Engineer: The target is a CoA-binding protein from Bacteroidota, and the site is a surface of helices and neighbouring loops. The binder is a nanobody, numbered sequentially rather than by an antibody scheme.

Target sequence: MRESKRTLVIGATPKPERYAYMATEMLHDFGHEVIPYGIKKGAIGEFTILNEWPTDDNFDTITLYINPNIQENFYDRILALKPNRIIFNPGTENLVLTKMAQSQNIVTLEACTLVLLRTNQY

Starting nanobody: EVQLLESGGGEVQPGGSLRLSCAASGFTISLYFMHWYRQAPGKQREWVSTILLKGGTYYAESVKGRFTISRDNAKNTLYLQMSSLRAEDTAVYYCARPDDSGIGDNVWGQGTLVTVKP

How do the two meet?

Analyst: The structures and outcomes here are all computed predictions, not measurements. The nanobody's CDR1 reaches target Glu17, Met22, Glu25 and Arg118, while CDR2 lies along target Pro16, Tyr21, Glu25, Met26 and Asp29. CDR3 meets target Tyr19, Met22, Pro90 and Arg118, and framework Trp47 rests on target Pro16 and Glu17.

Engineer: What does the first round, p.Asp105Gly in CDR3, do?

Analyst: It is predicted to bind far worse than the start. Binder Asp105 has no consistent contact with the target, yet the glycine variant cannot be placed reliably. The contacts don't explain this, though glycine may loosen the loop.

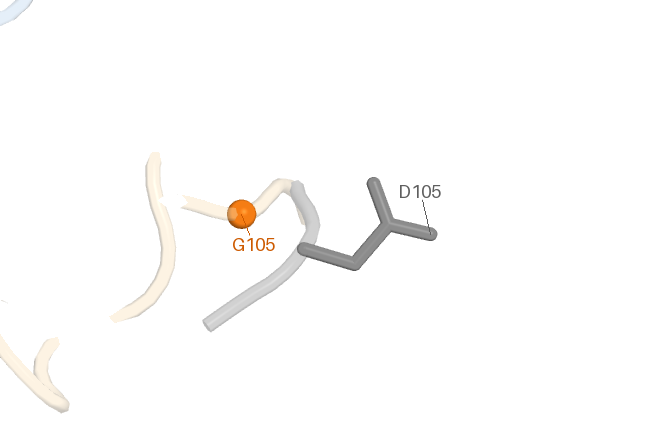
The p.Asp105Gly variant is laid onto the earlier pose, with the old side chain gray, the new residue orange and no target residue (blue in close-ups) near enough to draw. Only one of the repeated predictions is pictured each time, with dashes for its possible hydrogen bonds; a bond that most other predictions lack is treated as absent in the text.

Engineer: And p.Phe33Tyr in CDR1?

Analyst: That ranks far worse than the start. Binder Phe33 lies against Met22 and Glu25 on a target helix, and with tyrosine the pose is uncertain. The added hydroxyl may be hard to accommodate among its present neighbours.

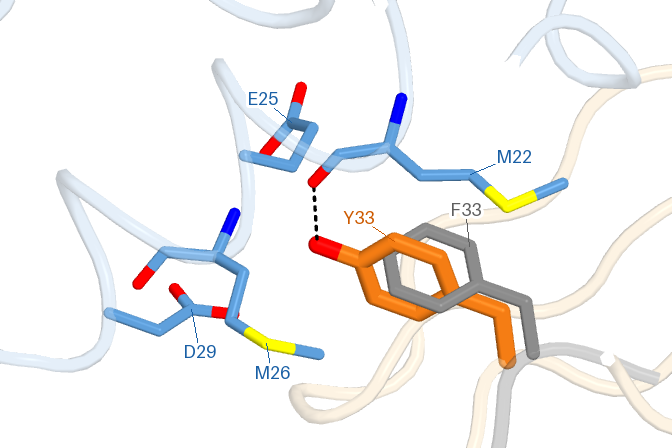
The change p.Phe33Tyr is shown with target Met22, Glu25, Met26 and Asp29.

Engineer: How does p.Leu52Asp in CDR2 fare?

Analyst: It is a much poorer predicted binder. Binder Leu52 only grazes target Glu25, and the aspartate variant has no dependable pose. Placing one carboxylate near another plausibly causes repulsion.

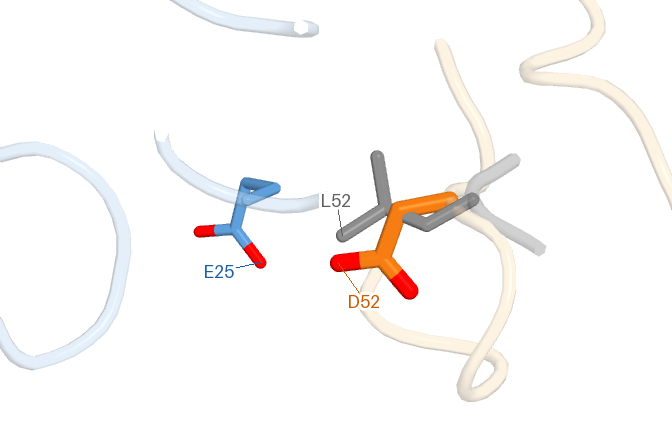
Target Glu25 appears beside p.Leu52Asp.

Engineer: What about combining p.Phe33Tyr + p.Asp105Gly?

Analyst: The predicted effect is strongly negative, as for each alone. No reliable arrangement replaces binder Phe33's packing against target Met22 and Glu25, so neither change compensates for the other.

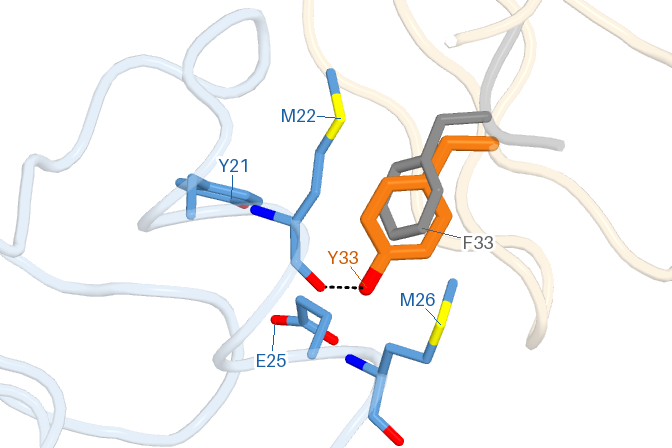
Here p.Phe33Tyr is drawn with target Tyr21, Met22, Glu25 and Met26.

Engineer: Next is p.Thr50Phe + p.Tyr58Ile, both in CDR2.

Analyst: The pair ranks far worse, with no trustworthy pose. Both original residues touch target Pro16, and binder Tyr58 also packs against target Tyr21 and hydrogen bonds to it and to Glu25. Isoleucine cannot make those bonds, and phenylalanine may crowd the proline, but their effects are not separated.

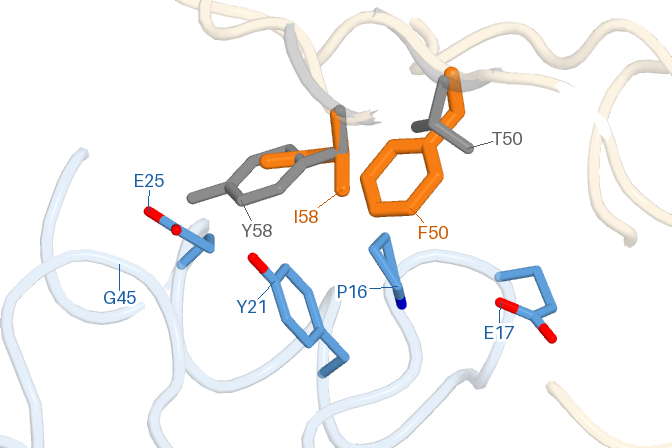
The p.Thr50Phe + p.Tyr58Ile variant is overlaid on the earlier pose near target Pro16, Glu17, Tyr21 and Glu25.

Engineer: What happens with p.Tyr58Arg + p.Pro98Gly?

Analyst: It is predicted to impair binding severely, and its placement is uncertain. Binder Tyr58's ring no longer covers target Pro16 and Tyr21, and CDR3 loses the proline that sits against target Tyr19 and Met22. Both replacements are more flexible, so either could cost a well-shaped packing surface.

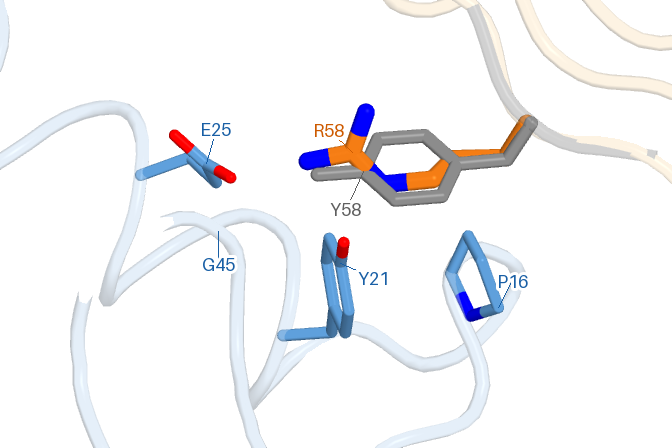
Laid onto the earlier pose, p.Tyr58Arg is shown with target Pro16, Tyr21, Glu25 and Gly45.

Engineer: And p.Lys54Asn + p.Ser101Phe?

Analyst: This variant is predicted to bind much worse. Binder Lys54 in CDR2 leans on target Asp29, while Ser101 in CDR3 skims target Pro90 and Cys112. With no credible new pose, I can only infer that losing the positive charge or adding a bulky ring is responsible.

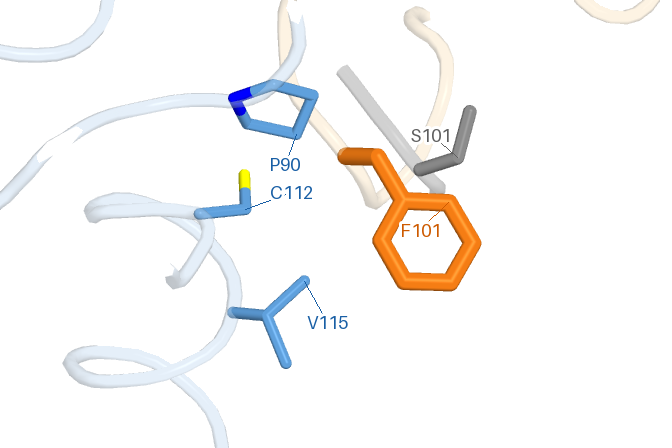
Target Pro90, Cys112 and Val115 are drawn around p.Ser101Phe.

Engineer: How about p.Asp99Val + p.Ser101Met in CDR3?

Analyst: It ranks far worse, so the start is still the running best. Binder Asp99 hydrogen bonds through its backbone to target Tyr19, and the variant has no settled pose. Branched valine might distort that backbone, or methionine might be too large at position 101.

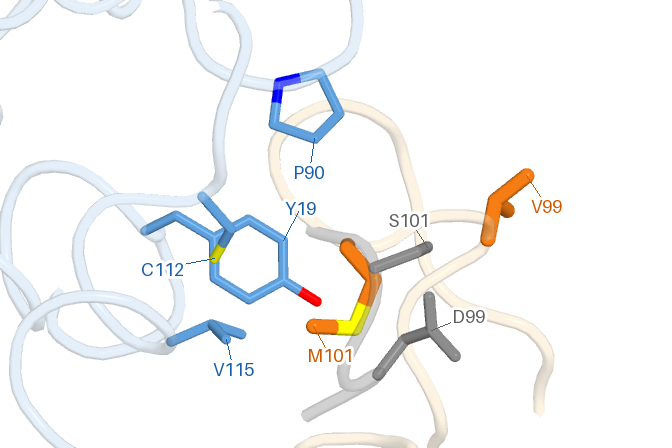
The pair p.Asp99Val + p.Ser101Met appears with target Tyr19, Pro90, Cys112 and Val115.

Engineer: What does p.Phe33Tyr + p.Leu52Ser give?

Analyst: A far better predicted binder, and both changes enter the running best. Binder Tyr33 packs against target Met22 and Met26 and hydrogen bonds to Glu25, which Ser52, like the leucine, only brushes. Binder Leu53 gains contact with target Phe30, although Tyr58 loses its bond to target Tyr21 and Ile103 its packing on target Pro90.

Since Tyr33 ranks far worse alongside Leu52, the small, neutral serine may make room for its hydroxyl to reach the glutamate. Serine is not tried alone, so its independent effect is unknown.

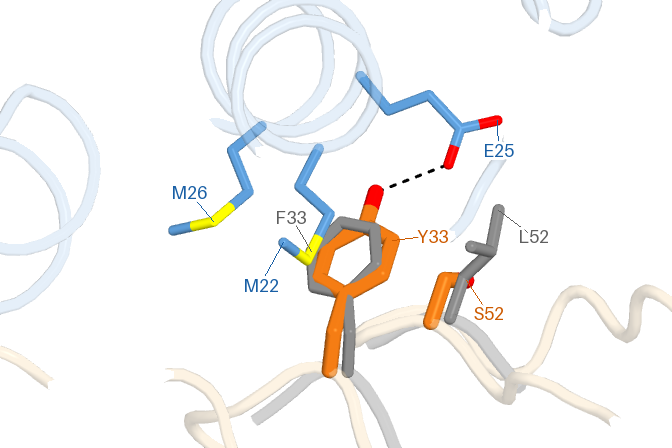
The pair p.Phe33Tyr + p.Leu52Ser is shown with target Met22, Glu25 and Met26.

Engineer: On that design, what about p.Lys54Arg + p.Asp105Gly?

Analyst: The pair is predicted to improve binding and is carried forward. Where lysine simply rests on target Asp29, binder Arg54 adds a salt bridge and a hydrogen bond to that residue's backbone. Binder position 105 goes from a marginal contact with target Tyr19 to hydrogen bonding with it through the glycine backbone. Either change could contribute, and Gly105's poor showing in the starting design suggests that its surroundings matter.

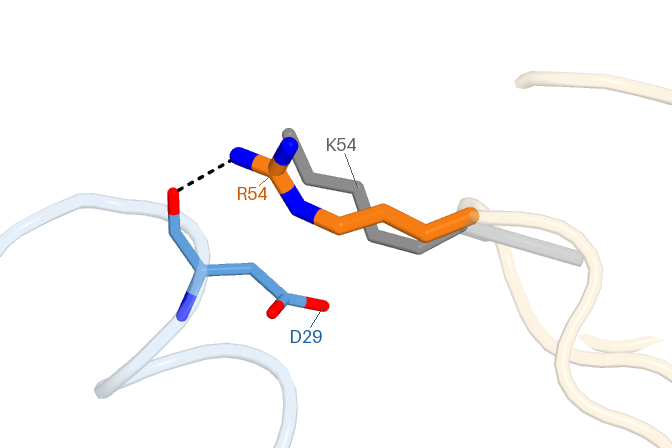
Target Asp29 is drawn beside p.Lys54Arg.

Engineer: Next comes p.Tyr32Lys + p.Ser52Tyr.

Analyst: That ranks far worse than the running best and cannot be positioned with confidence. Binder Tyr32 in CDR1 lies against target Arg118 and hydrogen bonds to it here, whereas lysine would bring a like charge. Tyrosine at binder position 52 could also refill the space near target Glu25 that serine seems to free.

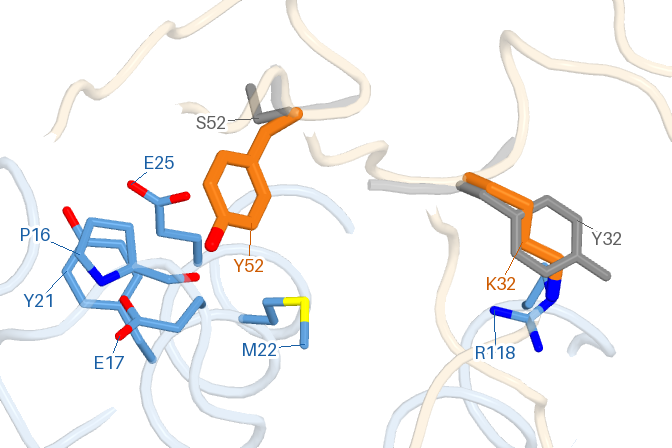
The p.Tyr32Lys + p.Ser52Tyr variant is laid onto the earlier pose, with target residues including Tyr21, Met22, Glu25 and Arg118.

Engineer: And p.Arg54Lys + p.Asp100Asn?

Analyst: Predicted binding is about the same, and the running best stays. Binder Lys54 keeps only the packing against target Asp29. In CDR3, Asn100 trades aspartate's salt bridge with target Arg118 for a hydrogen bond and adds contact with target Val115. Those salt bridges may be dispensable, or the new contacts may offset their loss.

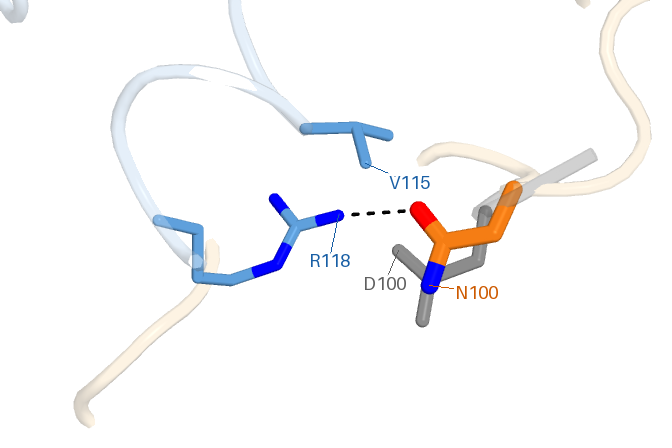
The change p.Asp100Asn appears with target Val115 and Arg118.

Engineer: How does p.Tyr58Ser + p.Asp100Val compare?

Analyst: Its predicted effect is strongly negative, and no reliable pose emerges. Serine is probably too short to replace binder Tyr58 against target Pro16, Tyr21 and Glu25. Valine, unlike aspartate or asparagine, offers target Arg118 no polar side chain. Either loss could matter.

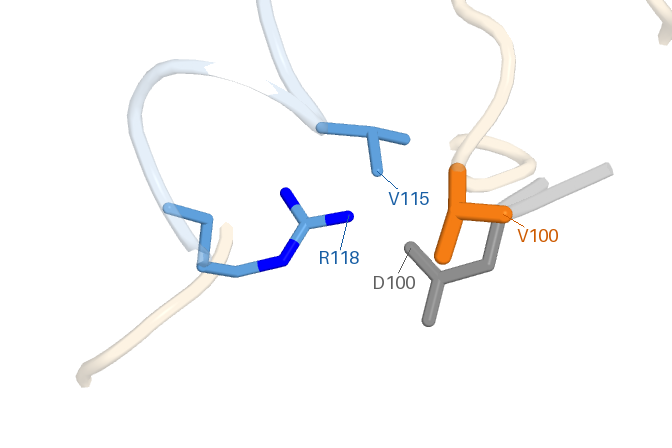
Overlaid on the earlier pose, p.Asp100Val is shown near target Val115 and Arg118.

Engineer: What about p.Tyr33Pro + p.Tyr58Phe?

Analyst: This is a much poorer predicted binder, with an uncertain pose. Both binder tyrosines hydrogen bond to target Glu25, and both hydroxyls disappear. Proline also removes the aromatic ring from target Met22 and Met26 and may bend CDR1, so the round cannot tell us whether Phe58 alone is tolerated.

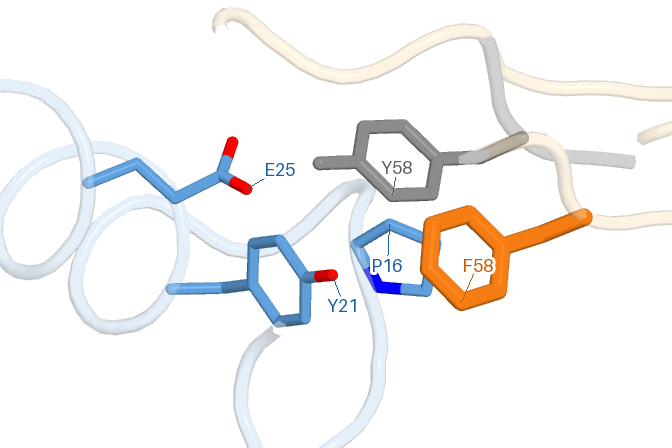
Target Pro16, Tyr21 and Glu25 are shown with p.Tyr58Phe.

Engineer: And p.Gly104Asp in CDR3?

Analyst: It is predicted to bind better and becomes the running best. Binder Gly104 hardly reaches target Tyr19. Aspartate packs against target Arg18 and Tyr19, forming a salt bridge with the arginine and a hydrogen bond to the tyrosine's backbone. This single change earns the credit, probably because its carboxylate finds a positive charge and a hydrogen bond donor side by side.

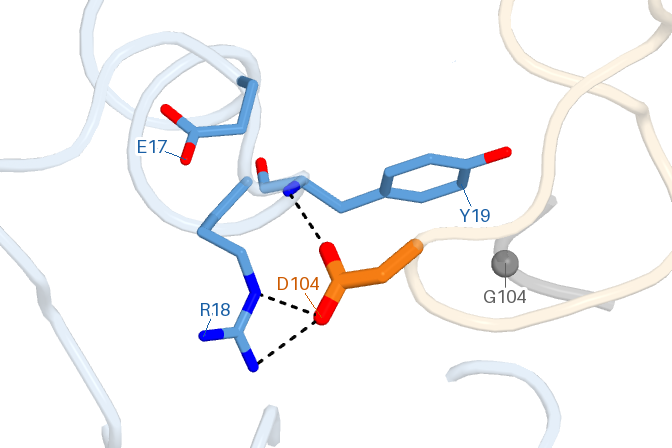
The change p.Gly104Asp is drawn with target Glu17, Arg18 and Tyr19.

Engineer: What does p.Leu31Gln + p.Tyr32Gln do in CDR1?

Analyst: It ranks worse and is not kept. Binder position 31 still just grazes target Arg118, and position 32 still packs against it, but binder Arg97 now lies close to that like charge. Repulsion may contribute, and glutamine may support the arginine's flat end less well than an aromatic ring does.

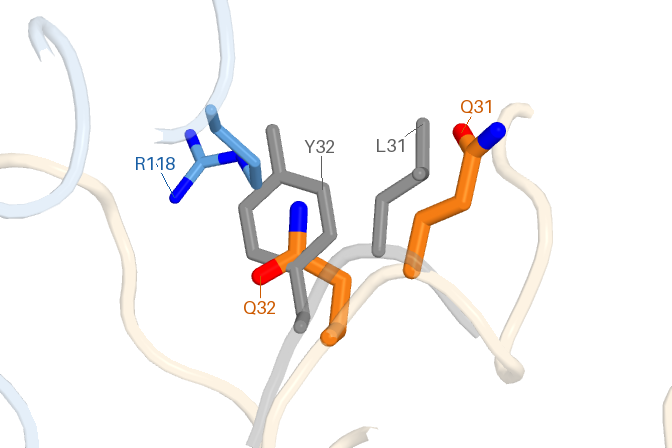
Target Arg118 appears with p.Leu31Gln + p.Tyr32Gln.

Engineer: How about p.Ile103Val + p.Asp104Gly?

Analyst: That is predicted to impair binding. In the running best, binder Ile103 lies across target Pro90, Gly91 and Thr92, whereas the shorter valine scarcely reaches Pro90. Gly104 gives up the bonds to target Arg18 and Tyr19 and only skims Tyr19 and Pro90. Losing the aspartate could account for the drop, leaving valine's share unclear.

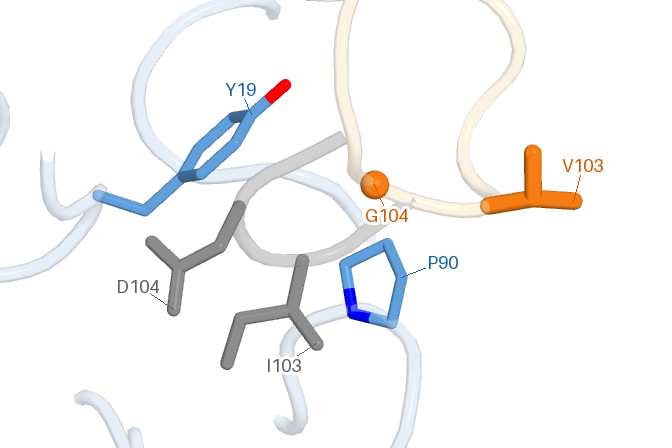
The pair p.Ile103Val + p.Asp104Gly is shown with target Tyr19 and Pro90, with the old binder laid onto the new pose.

Engineer: And p.Tyr32Arg + p.Asp100Ser?

Analyst: It is predicted to bind far worse. Binder Arg32 still packs against target Arg118 but sets two positive charges together. Ser100 touches target Cys112 in place of aspartate's contact with Val115 and salt bridge to Arg118. Together they probably make this patch too positive for the target arginine.

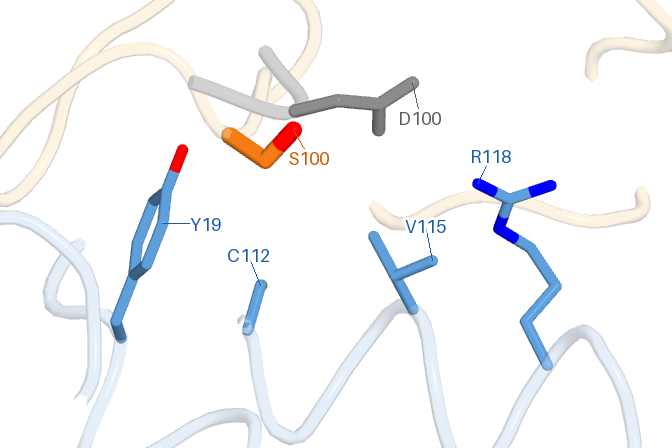
Target Tyr19, Cys112, Val115 and Arg118 are drawn around p.Asp100Ser.

Engineer: Which design is best overall?

Analyst: The one carrying p.Phe33Tyr + p.Leu52Ser + p.Lys54Arg + p.Gly104Asp + p.Asp105Gly. It ranks far better than the start, and its interface is predicted with confidence.

Its sequence is: EVQLLESGGGEVQPGGSLRLSCAASGFTISLYYMHWYRQAPGKQREWVSTISLRGGTYYAESVKGRFTISRDNAKNTLYLQMSSLRAEDTAVYYCARPDDSGIDGNVWGQGTLVTVKP

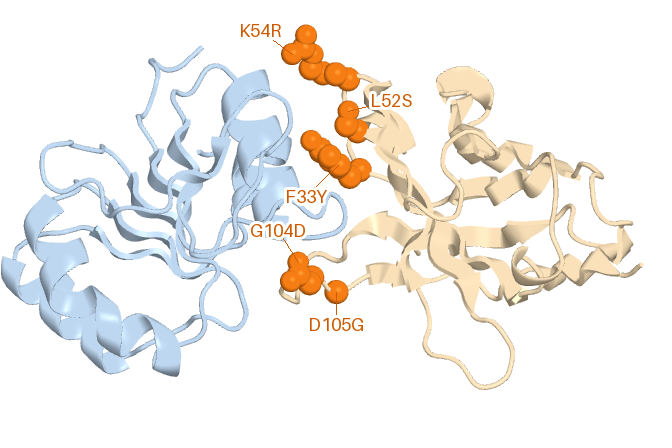
The whole final complex shows the target in pale blue, the binder in pale orange and the side chains that differ from the start as orange spheres.

Engineer: So what does this target want from a binder?

Analyst: The predictions favor aromatic and hydrophobic packing with well-placed polar groups. Binder Tyr33 covers target Met22 and Met26, Tyr58 covers target Pro16 and Tyr21, and both hydrogen bond to target Glu25. Tyr33 is favored only with small, neutral Ser52 among the combinations tried. Binder His35, Trp47, Leu53, Pro98 and Ile103 add packing, though their individual contributions are untested.

Around that core, they favor binder Asp104 facing target Arg18, arginine or lysine at binder 54 beside target Asp29, and a CDR3 backbone able to hydrogen bond to target Tyr19. Target Arg118 appears best served by a ring at binder 32 and aspartate or asparagine at 100.

They disfavor positive charge near target Arg118, acidic or bulky residues at binder 52, large ones at 101, and loss of the rings at 33 and 58. Most of those warnings rest on paired changes, so they apply more firmly to the combinations than to any single position.